Editing a minibinder against a bacterial methyltransferase domain

The target was a bacterial methyltransferase type 11 domain-containing protein, possibly just one domain of it. The site of interest combined several strands, a helical patch and nearby loops, with a mix of hydrophobic and charged side chains.

Target sequence: MDIIVLSNVLEHIQNRIDFLKKLSKLSDKFLIRVPMFNRDWITLYKKELGVEWRLDKTHYVEYTLESFTKELKEAGLSIIKYDVKFGEIYSICKVRENNE

Starting 70-residue minibinder: QKVLIIDDESDTKLALFNAIKEVKKLSGKNSPLVKKLKSYIKEASDSDIFVINIKDFSEEEIMEIIDLLQ

Co-folded model of the target and the binder:
């Protein structure tokens, strides 16, 4: 595989580290799009109040840039480039060559 | 080499078009990655693009499909 595209996928996967590690055997380059939970103050406030704050009830996770970066690092990936638009992270990622 | 698209959309061309749009924003219109993705669209009638729709499969089934692609 030259490229793996994950568009609004990771938030629906429970075992995300294992999922990404399996995909890394197929390709070293990824295009990944995920929703952010810290997209606005209202979402954060809803979470503190204990009311539904997710964009979709089927999401296991919604991200900050920090939590996304950390999760990718745990899976052996790094972000090459990213942009944040309309409460989502859009990224070009690669498999880290010297990480075991 | 091929492109694997995992997505919640059923339309392979739409998924690829959205991917190209995002790469253009991140890397510019003339990026080698944009050129590669565009070539896959031209060849979409070939078996070079593999799509898994997460609405059609459980997480475990997707893991099994990925294992079969290795």
């Amino acid at each position: 595989m030259d490229i793996i595209v994950l568009s609004n996928v990771l938030e629906h996967i429970q075992n995300r580290i294992d999922f990404l590690k399996k995909l890394s055997k197929l390709s070293d380059k990824f295009l990944i799009r995920v929703p952010m939970f810290n997209r606005d103050w209202i979402t954060l406030y809803k979470k503190e109040l204990g009311v539904e704050w997710r964009l979709d009830k089927t999401h296991y996770v919604e991200y900050t840039l920090e939590s996304f970066t950390k999760e990718l690092k745990e899976a052996g990936l790094s972000i090459i480039k990213y942009d944040v638009k309309f409460g989502e992270i859009y990224s070009i990622c690669k498999v880290r060559e010297n990480n075991e | 080499q091929k492109v694997l698209i995992i997505d919640d959309e059923s339309d392979t061309k739409l998924a690829l078009f959205n991917a190209i749009k995002e790469v253009k924003k991140l890397s510019g219109k003339n990026s080698p990655l944009v050129k590669k993705l565009k070539s896959y669209i031209k060849e979409a009638s070939d078996s070079d693009i593999f799509v898994i729709n997460i609405k059609d499969f459980s997480e475990e089934e997707i893991m099994e499909i990925i294992d079969l692609l290795q």

All the structures and outcomes here were model predictions, and none was checked by experiment. Each round was built on, and compared with, the best design so far.

Round 1 tried Q1F/I66E, and the modelled variant seemed a weaker binder than the start. The edits sat at the binder's N-terminus and in its third helix. Neither design could be placed reliably on the target, so contacts could not explain the drop. Both edits were discarded.

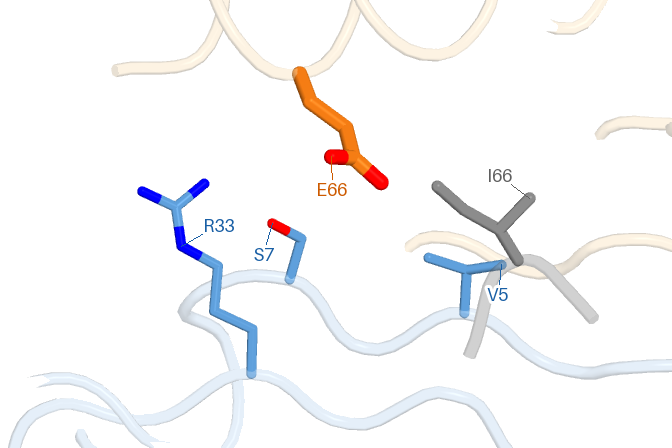
I66E near target V5, S7 and R33, with the old binder laid onto the new pose, the old side chain in gray, the new in orange and target residues in blue. Dashes in these pictures mark polar contacts in a single prediction; the text follows the consensus of the predictions, so the two can differ.

With S27T/Q70V swapped in for round 2, predicted binding ended up about where it started. Adding a methyl group in the first helix and making the last residue hydrophobic left the binding mode uncertain, and neither edit was kept.

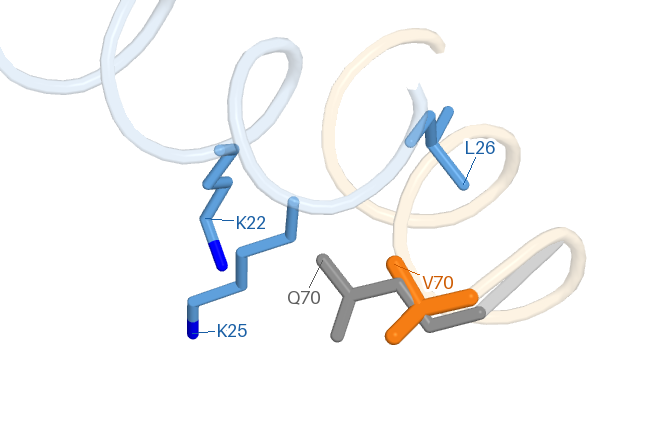
Q70V beside target K22, K25 and L26.

In round 3, computed binding strength for K25E/M63I seemed level with the start. One edit reversed a charge in the first helix, and the other put a branched side chain in the third. There was still no dependable interface to interpret, and the starting design stayed.

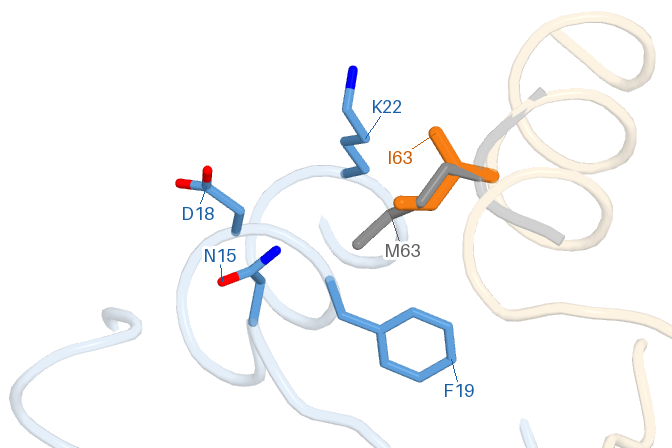
M63I with target N15, D18, F19 and K22.

Round 4, L26S/L69V, basically pushed predicted binding nowhere. Leucines in the first and third helices gave way to smaller residues, but with the placement unresolved, this said little about their worth in a formed interface. Both leucines were retained.

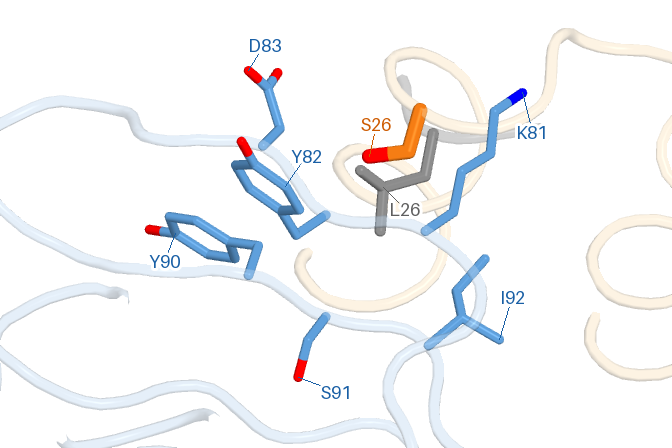
L26S near target K81, Y82, D83, Y90 and I92.

Round 5's S27D/E59K variant, modelled with the target, appeared to bind more weakly. It added an acid to the first helix and flipped a charge in the third. No trustworthy contacts were available to explain this, and it was set aside.

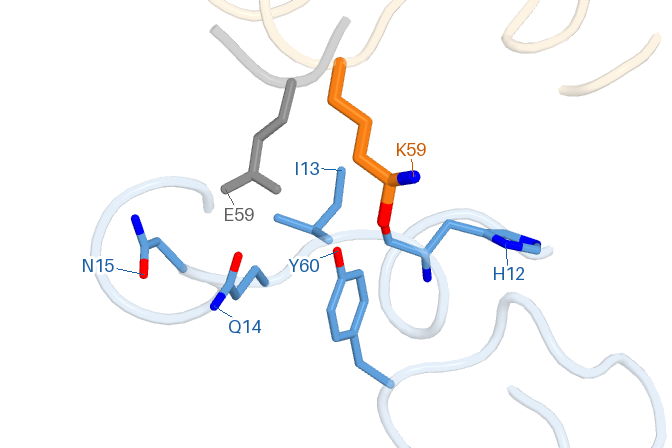
E59K alongside target H12, I13, Q14 and N15.

Round 6 swapped in V3L/E22M, and the design ended up a stronger predicted binder. It now had a well-defined position on the target. Binder L3, in the first strand, rested against target I3, while M22, in the first helix, met target L31 and Y90. Methionine plausibly suited those neighbours because it is flexible and nonpolar, whereas burying glutamate means stripping water from a charge. Neither edit was tried alone, so the credit belonged to the pair, and both were carried forward.

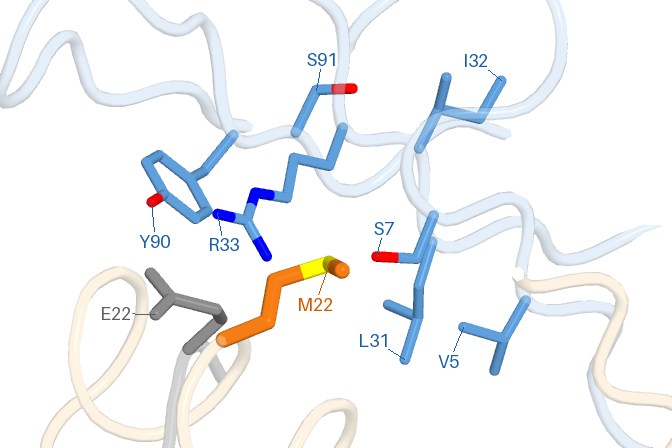
E22M among target V5, S7, L31, R33 and Y90.

For round 7, K2Q/D7T/V23E, predicted affinity seemed on a par with the best design so far. Binder Q2 kept the main-chain hydrogen bond to target D2, which needs no particular side chain, and added contact with target M1. T7, like the aspartate before it, only grazed target S7 and V9. E23 largely gave up the valine's packing against target L31. Elsewhere, binder K25 gained a salt bridge to target D83, while the third helix lost some contact with target F19 and K22. Gains and losses may have cancelled, and the edits were not kept.

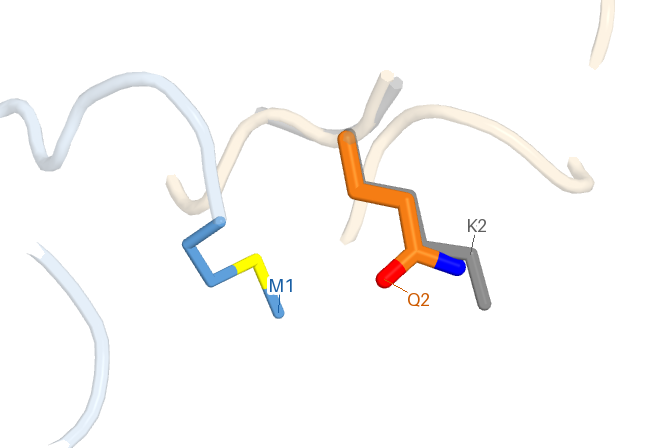
K2Q next to target M1.

In round 8, K36A/M63Q/I66V pushed computed binding downward. Alanine removed the salt bridge from binder K36, in the second helix, to target D2. In the third helix, M63 had lain against target F19 and K22, whereas glutamine offered only a hydrogen bond to that lysine. I66 had reached target F19, K22, L23 and L26, and the shorter valine reached only L23. Either the lost charge pair or the thinner hydrophobic cover could have been responsible. All three edits were dropped.

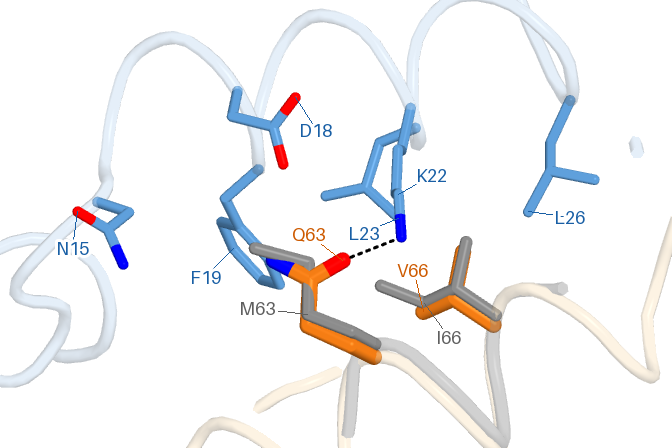
I66V and M63Q facing target F19, K22, L23 and L26.

Round 9 brought D8E/V23A, which in the modelled complex looked like a far stronger binder. Binder D8, in the loop after the first strand, had only brushed target S7. Glutamate, one methylene longer, lay against target N8 and hydrogen-bonded to H12. In the first helix, alanine made less contact with target L31 than valine had, but neighbouring M22 now reached target R33, and binder D7 gained a hydrogen bond to target S7. Longer reach in the loop and less bulk in the helix may together have let the binder settle better, although binder I54 lost touch with target V9 and H12. This became the best design so far.

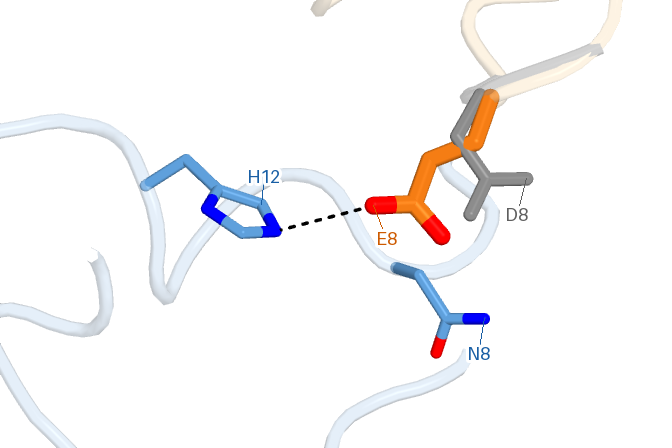
D8E with target N8 and H12.

Once L4D/L26D/E59L went in for round 10, the binder ended up far weaker by prediction, and its placement became uncertain again. Binder L4 had touched target M1 and I4 while pairing its backbone with I3 and V5. Binder L26 had nestled among target Y82, D83, Y90, S91 and I92, and E59 had hydrogen-bonded to target Q14 and N15. The edits thus put charges at two packing positions and removed a hydrogen-bonding side chain from a polar one. Any of these mismatches could have hurt, and none was kept.

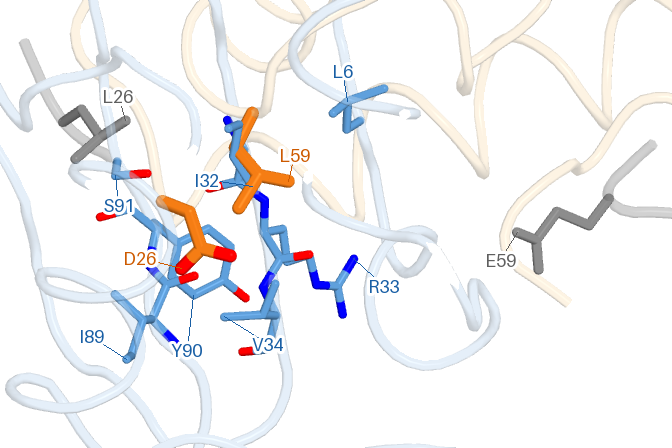
L26D and E59L, with the variant laid onto the earlier design's pose and target L6, I32, R33, Y90 and S91 shown.

In round 11, expected binding strength for L4T/S27E/E59T was far lower than for the best design so far. Binder T4 preserved the backbone pairing but lost the leucine's contacts with target M1 and I4. T59 still touched target I13 but made none of the glutamate's hydrogen bonds, probably for lack of reach. E27 gained contact with target I92, though it brought a charge to a nonpolar neighbour. The variant was discarded, and it suggested that strand pairing needed support from side chains.

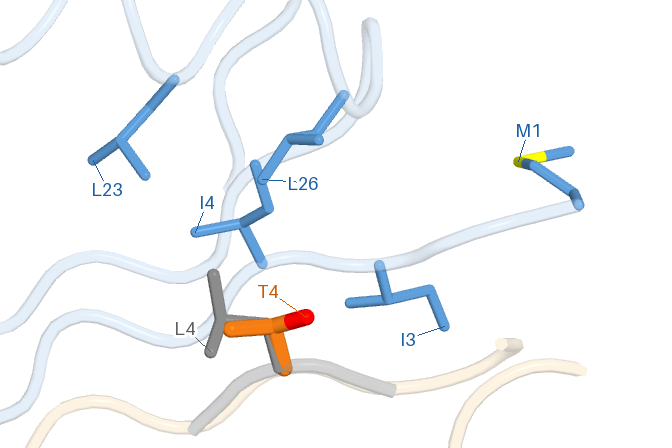
L4T near target M1, I3, I4, L23 and L26.

Round 12, I6M/K25W, basically left predicted binding where it was. In the first strand, methionine kept the isoleucine's backbone bonds to target V5 and S7 and its contacts with L6, V9 and L23, and also reached F19. Tryptophan leaned on target K85 much as lysine had, while other contacts came and went. The site seemed to tolerate both substitutions without rewarding them, so they were not adopted.

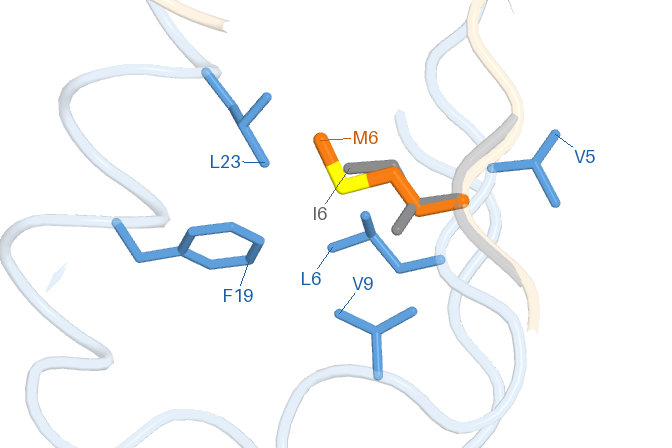
I6M among target V5, L6, V9, F19 and L23.

The I6A/D7R/S27Y variant of round 13, modelled with the target, was seemingly a much weaker binder. It could no longer be positioned reliably, so any explanation rested on the old contacts. Alanine removed most of the side chain that had met target L6, V9 and L23. Arginine and tyrosine added bulk where binder D7 had faced target S7 and binder S27 had skimmed K81 and I92. Lost packing and crowding were both plausible, and the edits were rejected.

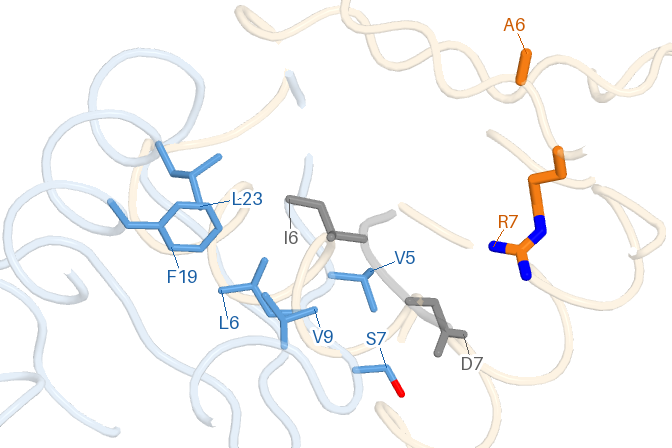
I6A and D7R near target L6, S7, V9 and L23, with the variant laid onto the earlier design's pose.

Round 14 swapped in K2R/D7G/F57K, and the binder came out stronger in the prediction. R2 made the same contacts with target M1 and D2 as lysine had. Glycine gave up the hydrogen bond to target S7, and loop position 57 had no lasting target contact before or after. Elsewhere, binder M22, L26 and L33 gained packing against target S7, K81 and L31 respectively, while a backbone hydrogen bond at K81 and some third-helix contacts disappeared. These shifts did not clearly explain the gain, though removing the aspartate may have made room for M22. All three edits were carried forward.

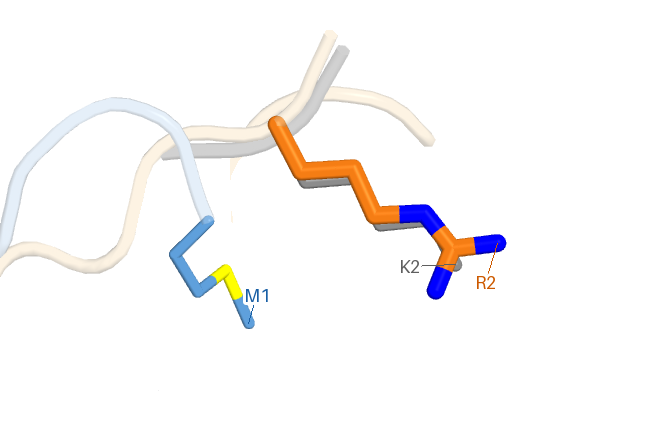
K2R beside target M1.

For K25S/S27V/E43R in round 15, modelled binding strength seemed level with the best design so far. Binder K25 had lain along target K85 and Y90 and hydrogen-bonded to the tyrosine, and serine lost nearly all of that. V27 fitted more closely against target K81 and I92, perhaps compensating, while loop position 43 stayed out of the interface. The edits were not kept.

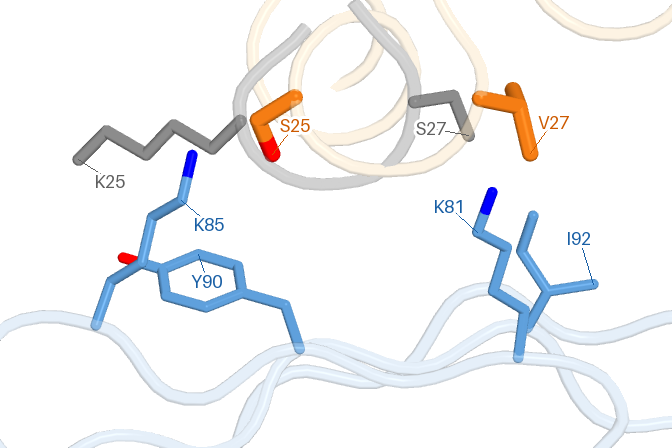
K25S and S27V with target K81, K85, Y90 and I92.

Round 16's I6Q/A19E/L26I pushed predicted binding sharply downward. Binder Q6 lost both the backbone bonds to target V5 and S7 and the isoleucine's hydrophobic packing. Binder Q1 replaced R2 as the backbone partner of target D2, suggesting that the strand had slipped. In the first helix, E19 kept contact with target V5 and added a hydrogen bond to S7 and a salt bridge to R33, while I26 retained most of the leucine's contacts. The disturbed strand was the likeliest cause, although I6Q was not tried alone. The variant was dropped despite its new polar bonds.

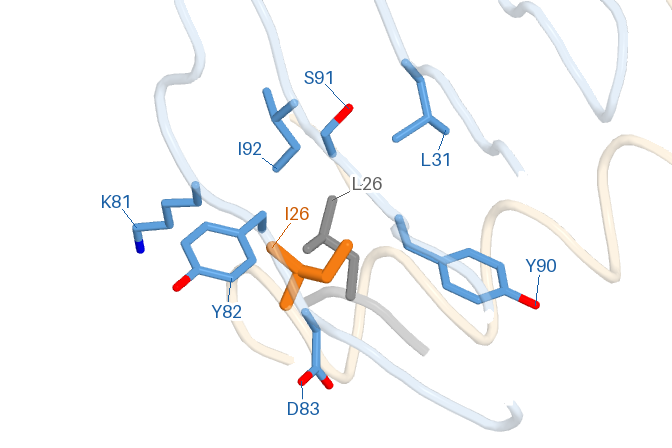
L26I among target K81, Y82, D83, Y90 and I92.

Round 17 tried K13R/K25S, and the modelled variant seemed no different as a binder. Position 13, in the first helix, made no persistent target contact with either side chain. Serine again gave up binder K25's interactions with target K85 and Y90, this time without V27 to compensate, which suggested that they contributed little. Neither edit was adopted.

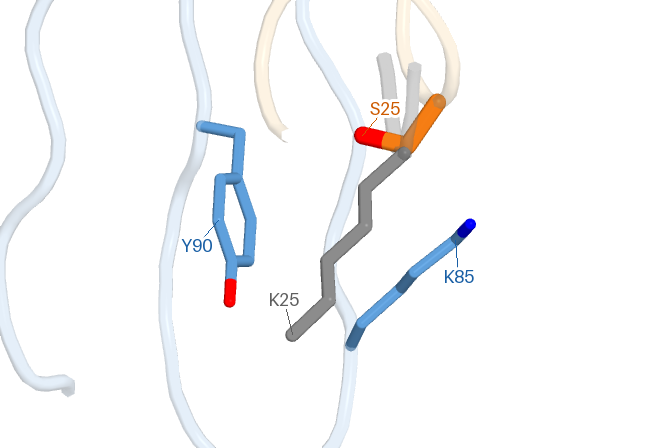
K25S beside target K85 and Y90.

The best design overall came from round 14 and carried K2R/V3L/D7G/D8E/E22M/V23A/F57K. It was predicted to bind far better than the start, with a confidently modelled interface.

Final sequence: QRLLIIGEESDTKLALFNAIKMAKKLSGKNSPLVKKLKSYIKEASDSDIFVINIKDKSEEEIMEIIDLLQ

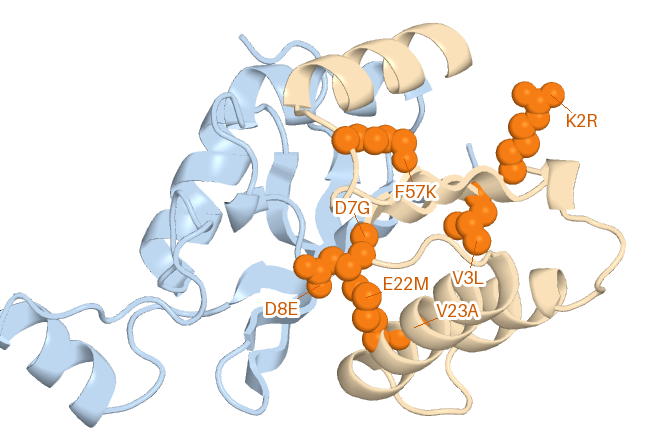
The whole final complex, with the target in pale blue, the binder in pale orange and side chains that differ from the start as orange spheres.

For this target, the predictions favored a binder strand that paired its backbone with target I3, V5 and S7 and carried sizeable hydrophobic side chains: leucine at positions 3 and 4, and isoleucine or methionine at 6. In the first helix, they favored nonpolar M22 and L26 over the target surface around L31, Y90 and I92. In the third, binder M63 and I66 covered target F19 and K22. Polar contacts completed the interface, with binder K36 pairing with target D2 and binder E59 reaching target Q14 and N15.

Small residues at binder positions 7 and 23 and glutamate at 8 belonged to favored combinations, though none was isolated and E8 was not among the final model's steady contacts. Positions 13, 25 and 43 appeared tolerant of change. The predictions disfavored combinations that made positions 4 or 6 small or polar, put a charge at 26, replaced the glutamate at 59, or cut back K36 and the third helix's hydrophobic face. An extra salt bridge did not make up for a disrupted strand.